Researcher: What surface does this nanobody cover on the anti-sigma factor antagonist from Dactylosporangium?

Target sequence: MNSDRRSGSGLTITAAAGPGGVVLVASGALDYHSSEHFAAAVNEAFADGAAELVAELSALSYCDSSGVAALVRAHKQAMREGRRFVVRNPDTTLSRVLALTGLDSVLTIEH

Starting nanobody: QVQLVESGGGVVQPGRSLRLSCAASGSLSGYFFVGWYRQAPGKQRELVASIFIDIDFENYADSVKGRFTISRDNSKNTMYLQMNSLKPEDTAVYYCYALKLPSESSSELQPEAYWGQGTQVTVSS

In silico complex, binder last:
Amino acid sequence: MNSDRRSGSGLTITAAAGPGGVVLVASGALDYHSSEHFAAAVNEAFADGAAELVAELSALSYCDSSGVAALVRAHKQAMREGRRFVVRNPDTTLSRVLALTGLDSVLTIEH
Amino acid sequence: QVQLVESGGGVVQPGRSLRLSCAASGSLSGYFFVGWYRQAPGKQRELVASIFIDIDFENYADSVKGRFTISRDNSKNTMYLQMNSLKPEDTAVYYCYALKLPSESSSELQPEAYWGQGTQVTVSS
């Protein structure tokens, strides 16, 4: 078990190097119980000096309103610190929520 | 189920102000996003301003930044849009909007979206 994971969470995060910085591969559930785990991984990547952080969501099986809030908080943190935050491969349901809330014009979203 | 009723629209001259209100007939508990959209004749509906309830995050369309302010009463089911320095291009029907996500599943559950009936704002000399 590496330091990128929290025991007892429904969320697994694996950090990998990416072209612009760090890719956080998230699998499982991003929800009320796991949002602090996600926030901690974001903080760690930025504290380690990543200029860009990608949240890779292709393996994410669940995301509720707390999960969406966690993505917005990561965006706000990146803005405060002069960094870039990217949401990659949101599923159909999450993509529709992002469109309905106008977050698709706030967040940087890639597939 | 929440019902949203907008008020405060009207006809005003360029440079003037209006304040729109959106009254909710039920609790907004469990809703995470509320906002204002507008639709001008012949155009698609666009987001104007929004609030994420639980994280104090406000978002504004570029065309209204610095001129419009969204707010809500903390304990009330009412949201406001203060519109200053109005321009002819702000002419539109303004809709109040609320969004709720189901809390129990990552499946293809539909978000629950609620729209008001709209209120007309006309900016002309």
């Amino acid at each position: 078990m590496n330091s990128d994971r929290r025991s007892g969470s429904g969320l697994t995060i694996t950090a990998a190097a990416g072209p612009g910085g760090v890719v956080l591969v998230a699998s499982g559930a991003l929800d009320y119980h796991s949002s602090e785990h996600f926030a901690a991984a974001v903080n760690e990547a930025f504290a380690d000096g990543a200029a860009e952080l990608v949240a890779e969501l292709s393996a994410l099986s669940y995301c509720d309103s707390s999960g969406v809030a966690a993505l917005v908080r990561a965006h706000k943190q990146a803005m405060r610190e002069g960094r870039r935050f990217v949401v990659r491969n949101p599923d159909t349901t999450l993509s529709r929520v992002l469109a309905l809330t106008g977050l698709d014009s706030v967040l940087t979203i890639e597939h | 189920q929440v019902q949203l009723v907008e008020s405060g629209g009207g006809v005003v001259q360029p440079g003037r102000s209006l304040r729109l209100s959106c009254a909710a007939s039920g609790s907004l508990s469990g809703y995470f996003f509320v906002g204002w959209y507008r639709q001008a004749p012949g155009k698609q509906r666009e987001l104007v301003a929004s609030i994420f309830i639980d994280i104090d995050f406000e978002n504004y369309a570029d065309s209204v930044k610095g001129r419009f302010t969204i707010s809500r009463d903390n304990s009330k089911n009412t949201m406001y849009l203060q519109m200053n320095s109005l321009k002819p291009e702000d002419t539109a029907v303004y809709y109040c909007y609320a969004l709720k996500l189901p809390s129990e599943s990552s499946s293809e559950l539909q978000p629950e979206a609620y729209w008001g009936q709209g209120t007309q704002v006309t900016v002309s000399s």

Modeller: A largely hydrophobic patch of helices and neighbouring loops. CDR2 lies over target Val72 and Lys76, while CDR3 reaches target Tyr62, Val97 and Leu100. Numbering is sequential along each chain, not an antibody scheme. All structures and binding outcomes here are computed predictions, not measurements.

Researcher: What does Glu104→Ile + Glu108→Asp + Leu109→Ile do in CDR3?

Modeller: The modelled interaction is essentially unchanged. Position 104 loses its backbone hydrogen bond to target Tyr62, and 108 and 109 stop grazing target Thr93. These contacts seem dispensable, or are offset by gains elsewhere.

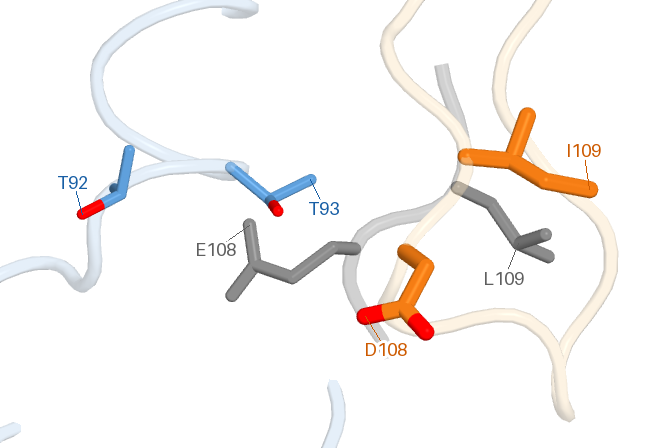
Leu109→Ile and Glu108→Asp near target Thr92 and Thr93, with old side chains gray, new ones orange and target residues blue. Throughout, dashed lines are the polar contacts of just the one model drawn; the description keeps to bonds found in a majority of the models.

Researcher: And Ser105→Leu in the same loop?

Modeller: Predicted binding stays level. Serine only brushes target Tyr62, whereas leucine rests against target Cys63 and Asp64. Extra contact alone need not help.

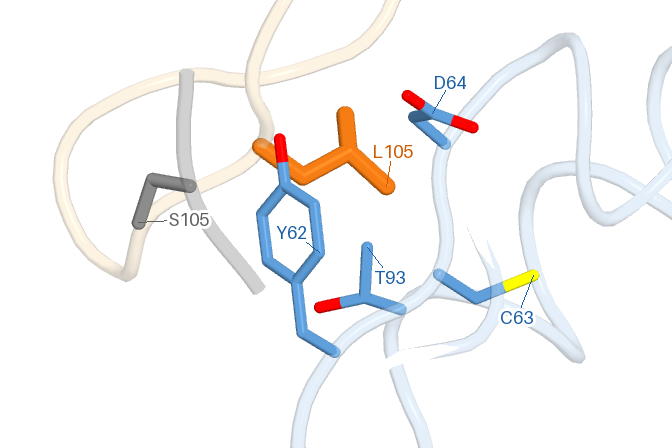
Ser105→Leu beside target Tyr62, Cys63 and Asp64.

Researcher: What about Phe52→Leu + Phe57→Trp in CDR2?

Modeller: This mutant is expected to bind about as well as the start. Leu52 trades target Thr101 and Leu103 for Val72. Trp57 keeps target Val72 and Lys76 but loses Val106. Both remain hydrophobic, which may explain the tolerance.

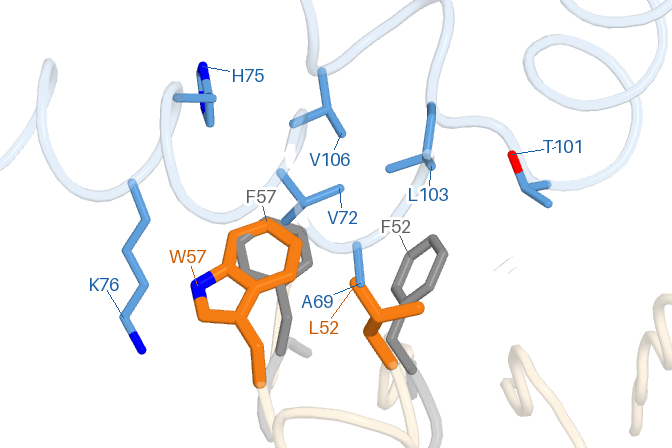
Phe57→Trp and Phe52→Leu around target Val72, Lys76 and Leu103.

Researcher: Phe33→Asp in CDR1 + Ile55→Gly in CDR2?

Modeller: The modelled interaction gets far weaker, with no reliable placement. Originally Phe33 touches target Thr101, and Ile55 covers target Ala69, Val72 and Arg73. Adding charge at one and stripping the side chain from the other could each be costly.

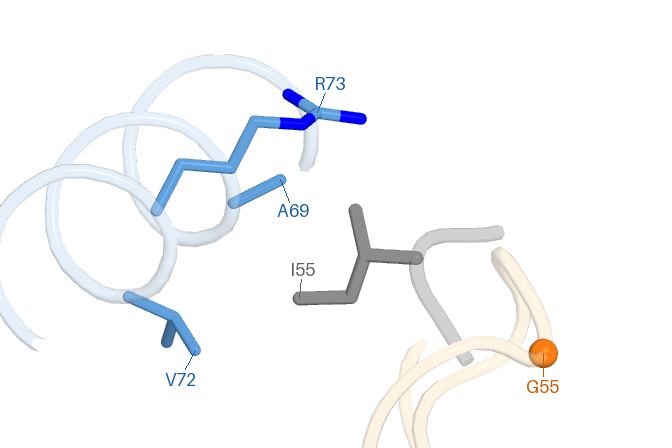
Ile55→Gly, laid onto the earlier pose, by target Ala69, Val72 and Arg73.

Researcher: How does Phe33→His + Phe57→Gln + Asn59→Ile fare?

Modeller: It is expected to be a weaker binder, and its position is uncertain. Glutamine may poorly replace the ring covering target Val72, Lys76 and Val106. Still, the changes at 33 and at 59, which skims target Gly102 and Val106, could contribute.

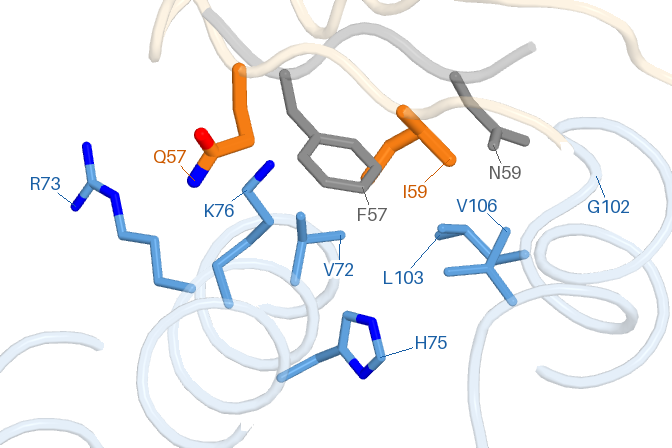
Phe57→Gln and Asn59→Ile near target Val72, Lys76, Gly102 and Val106.

Researcher: Ser106→Arg + Glu108→Arg in CDR3?

Modeller: Predicted strength hardly moves. Position 106 lets go of target Tyr62, and 108 grazes that ring instead of Thr93. Neither new charge finds a steady partner.

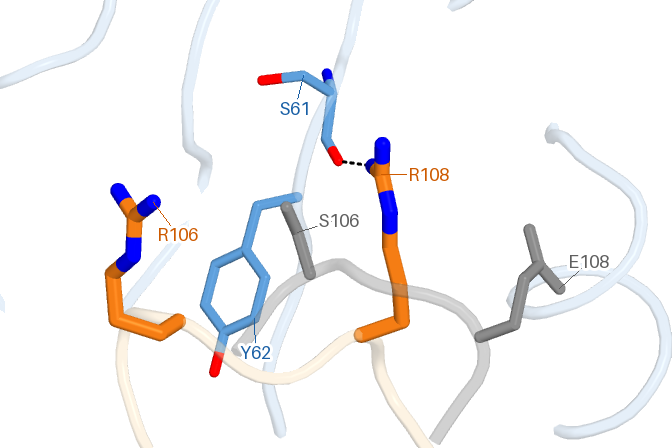
Glu108→Arg and Ser106→Arg near target Ser61 and Tyr62, with the old binder laid onto the new pose.

Researcher: What follows from Phe57→Ile + Leu99→Trp?

Modeller: A much weaker modelled interaction, without a dependable pose. Isoleucine may not span the target's Val72–Lys76 surface like a ring, and tryptophan may crowd target Leu100, where CDR3's Leu99 sits. The effects cannot be separated.

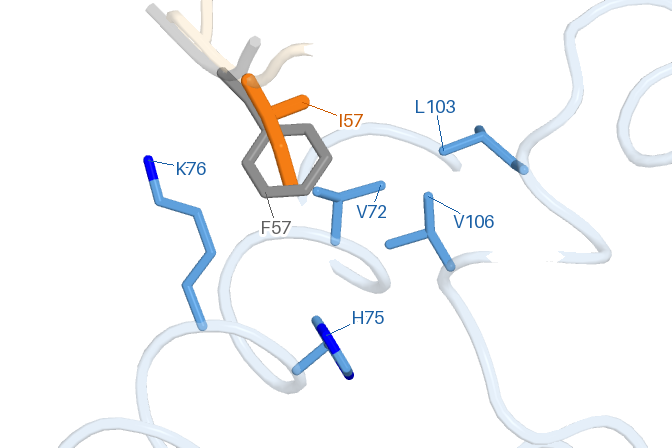
Phe57→Ile facing target Val72, His75, Lys76 and Val106.

Researcher: And Phe33→Ile + Pro111→Tyr?

Modeller: Expected binding is similar, so the start remains the current lead. Ile33 still meets target Thr101, suggesting a ring is unnecessary there. In CDR3, Tyr111 keeps target Leu100 and exchanges Val97 for Arg96.

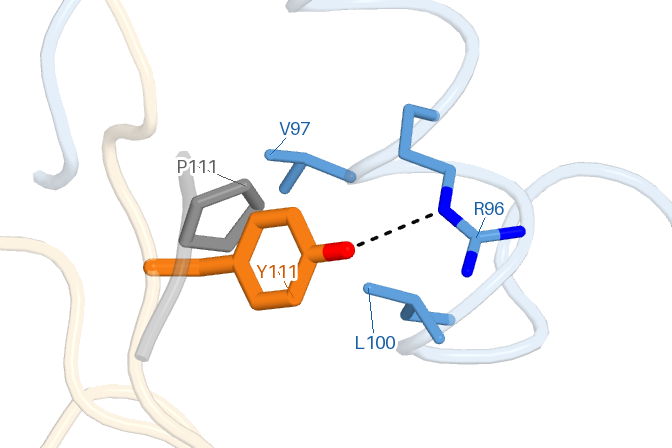
Pro111→Tyr against target Arg96, Val97 and Leu100.

Researcher: Phe33→Asn + Ile55→Val + Leu109→Pro?

Modeller: The modelled interaction gets far stronger, making this the current lead. Asn33 and Val55 keep their predecessors' contacts, while Pro109 leaves target Thr93 to lean on Tyr62. Binder Ser50 gains a hydrogen bond to target Thr101's backbone, and binder Asp54's backbone gains one to target Arg73. Smaller side chains may allow closer seating, and proline may stiffen CDR3, but no substitution earns sole credit.

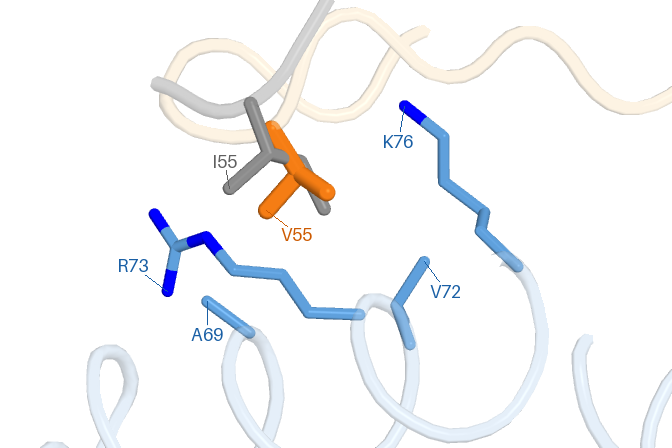
Ile55→Val beside target Ala69, Val72, Arg73 and Lys76.

Researcher: What does Leu101→Met add in CDR3?

Modeller: It is expected to be a stronger binder and becomes the current lead. Both side chains touch target Asp64, Ser65 and Val97, so the contacts offer little explanation. Flexible methionine may simply fit better.

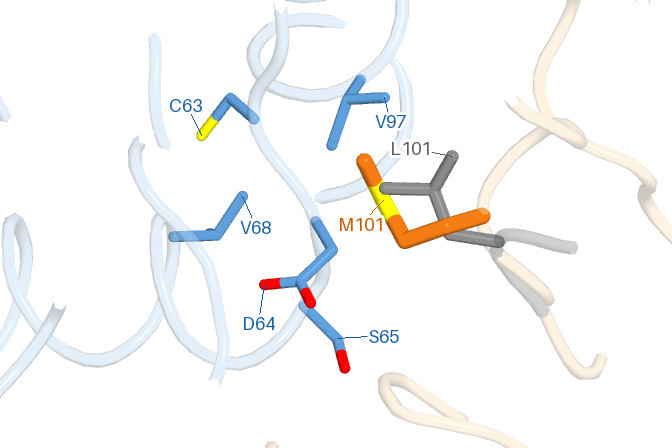
Leu101→Met among target Asp64, Ser65 and Val97.

Researcher: Phe32→Leu in CDR1?

Modeller: No real change in predicted binding, and the current lead stands. Leucine keeps target Ser65 but swaps Val97 and Thr101 for Val68. New backbone hydrogen bonds from binder Pro102 and Glu104 to target Tyr62 may compensate.

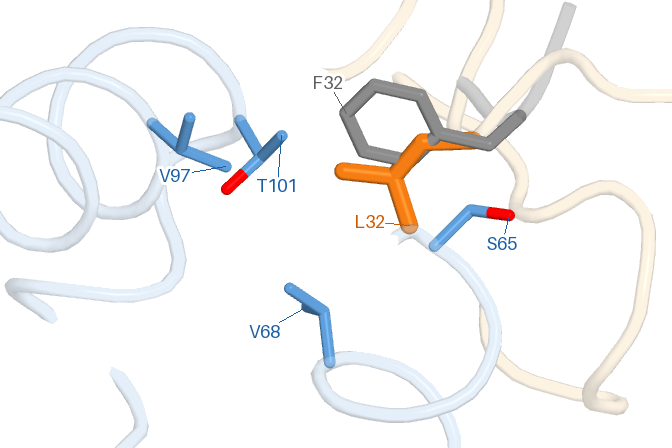
Phe32→Leu near target Ser65, Val68, Val97 and Thr101.

Researcher: Ser103→Leu + Glu104→Asp in CDR3?

Modeller: The modelled interaction gets stronger, and both substitutions enter the current lead. Binder Leu103 settles against target Tyr62, where serine had no steady contact, while position 104 withdraws from it. Binder Pro109 gains target Tyr62 and Cys63. Nonpolar cover for the ring plausibly helps, though neither substitution is isolated.

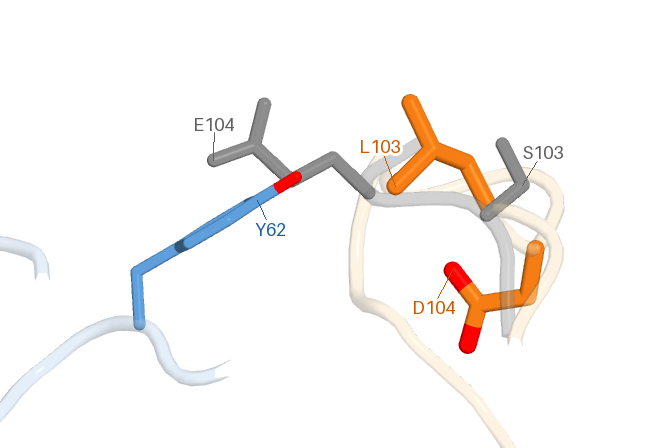
Glu104→Asp and Ser103→Leu at target Tyr62, with the old binder laid onto the new pose.

Researcher: What about Ser50→Phe + Asn59→His + Leu99→Gly?

Modeller: Expect a far weaker binder. CDR2's Ser50 and Asn59 both lose hydrogen bonds to target Thr101's backbone, and glycine abandons target Leu100. The pose shifts, and framework Tyr37 loses its hydrogen bond to that leucine's backbone. Several likely anchors go together.

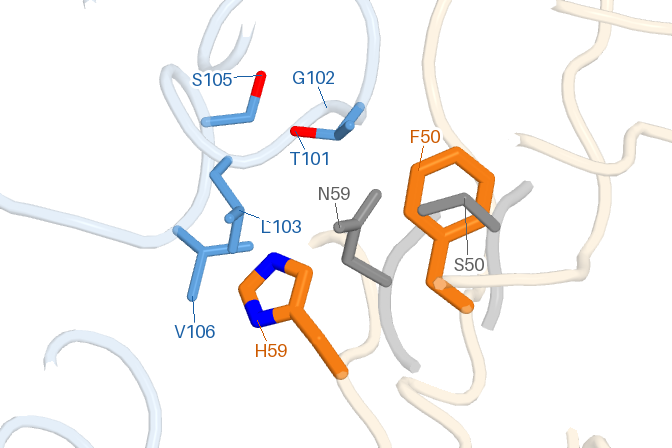
Asn59→His and Ser50→Phe near target Thr101, Gly102 and Val106.

Researcher: And Leu99→Phe + Ser107→Arg in CDR3?

Modeller: Modelled binding weakens sharply. Phe99 reaches target Val97 and Thr101 as well as Leu100, while position 107 still just skims target Tyr62. However, binder Leu103 loses target Tyr62, and binder Phe57 loses target Leu103. The ring may disturb the fit, though arginine could share responsibility.

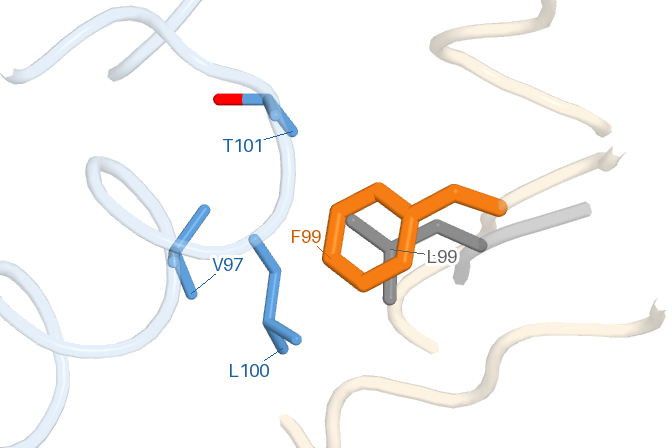
Leu99→Phe against target Val97, Leu100 and Thr101.

Researcher: Asn33→Asp on its own?

Modeller: The modelled interaction gets far weaker. Aspartate still touches target Thr101, though binder Phe52 slips off that residue and Val72. With shape nearly unchanged, the likely cost is a negative charge in a sheltered spot. That also fits the earlier Asp33 mutant.

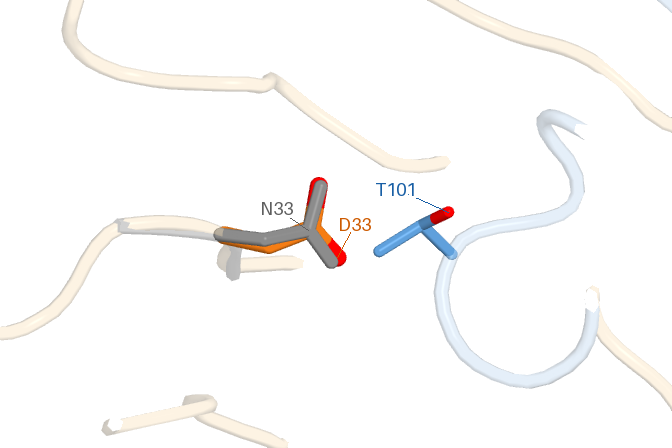
Asn33→Asp next to target Thr101.

Researcher: What does Phe32→Leu do in the current lead?

Modeller: Here it is expected to be a much weaker binder. Leucine again trades target Val97 for Val68, but now binder Leu103 also loses target Tyr62, and Pro109 loses target Cys63 and Asp64. The altered CDR3 may depend on Phe32, so earlier tolerance need not carry over.

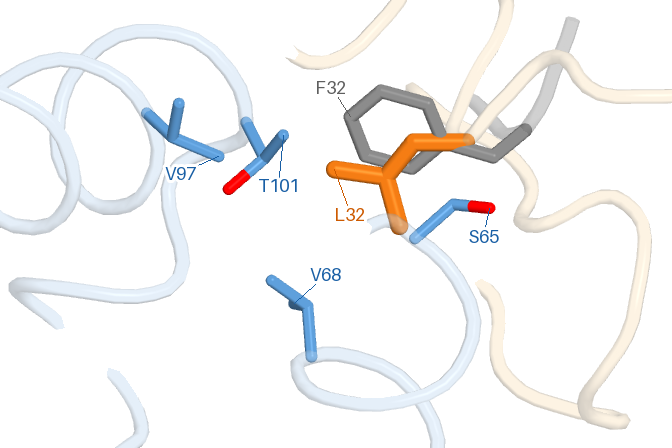
Phe32→Leu among target Ser65, Val68, Val97 and Thr101.

Researcher: And Pro109→Tyr?

Modeller: Predicted binding gets weaker. Tyrosine keeps target Tyr62, touches Thr93 and hydrogen-bonds to Asp91, but gives up Cys63 and Asp64. Binder Leu103 also leaves target Tyr62. Proline's compact ring probably suits this loop's present shape better.

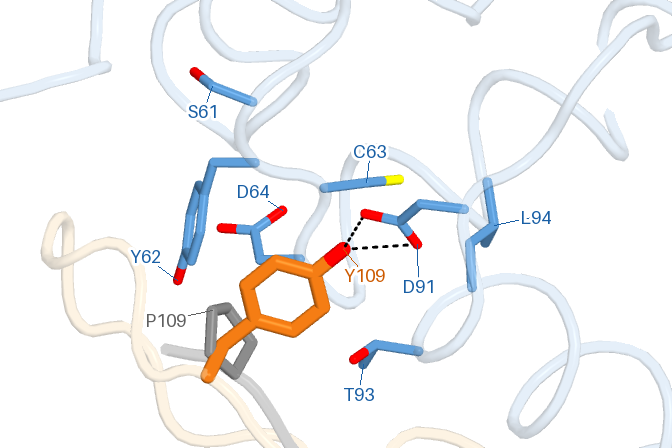
Pro109→Tyr near target Tyr62, Cys63, Asp64, Asp91 and Thr93.

Researcher: Which design comes out best overall?

Modeller: The one carrying Phe33→Asn + Ile55→Val + Leu101→Met + Ser103→Leu + Glu104→Asp + Leu109→Pro. It is expected to be a far stronger binder than the start, with a confidently modelled interface.

Final nanobody: QVQLVESGGGVVQPGRSLRLSCAASGSLSGYFNVGWYRQAPGKQRELVASIFIDVDFENYADSVKGRFTISRDNSKNTMYLQMNSLKPEDTAVYYCYALKMPLDSSSEPQPEAYWGQGTQVTVSS

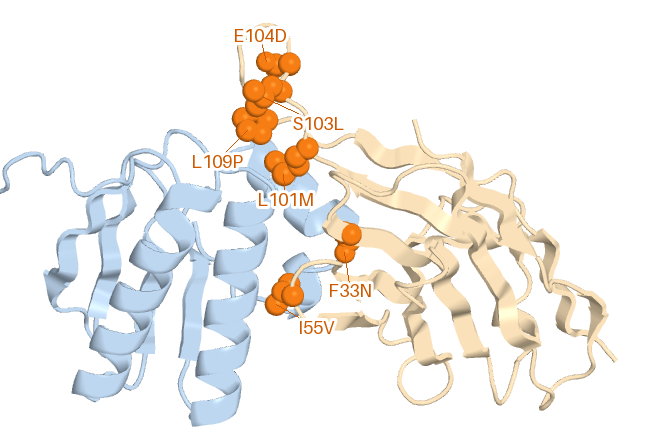
The final complex, with the target pale blue, the binder pale orange and side chains that differ from the start as orange spheres.

Researcher: So what does this target want from a binder?

Modeller: The predictions favor closely fitted hydrophobic side chains. That means valine at binder position 55 and an aromatic at 57 over the target's Val72 helix, Phe32 and Met101 against target Ser65 and Val97, and Leu99 on target Leu100. Binder Leu103 and Pro109 cover target Tyr62. Polar Tyr37, Ser50 and Asn59 hydrogen-bond to the target backbone at Leu100 and Thr101, with neutral Asn33 alongside.

They disfavor aspartate at binder position 33, tyrosine at 109, and leucine at 32 once CDR3 carries Leu103 and Asp104. Resizing Leu99, removing the ring at 57, placing glycine at 55 or replacing Ser50 and Asn59 also looks risky, though that evidence comes only from combined substitutions.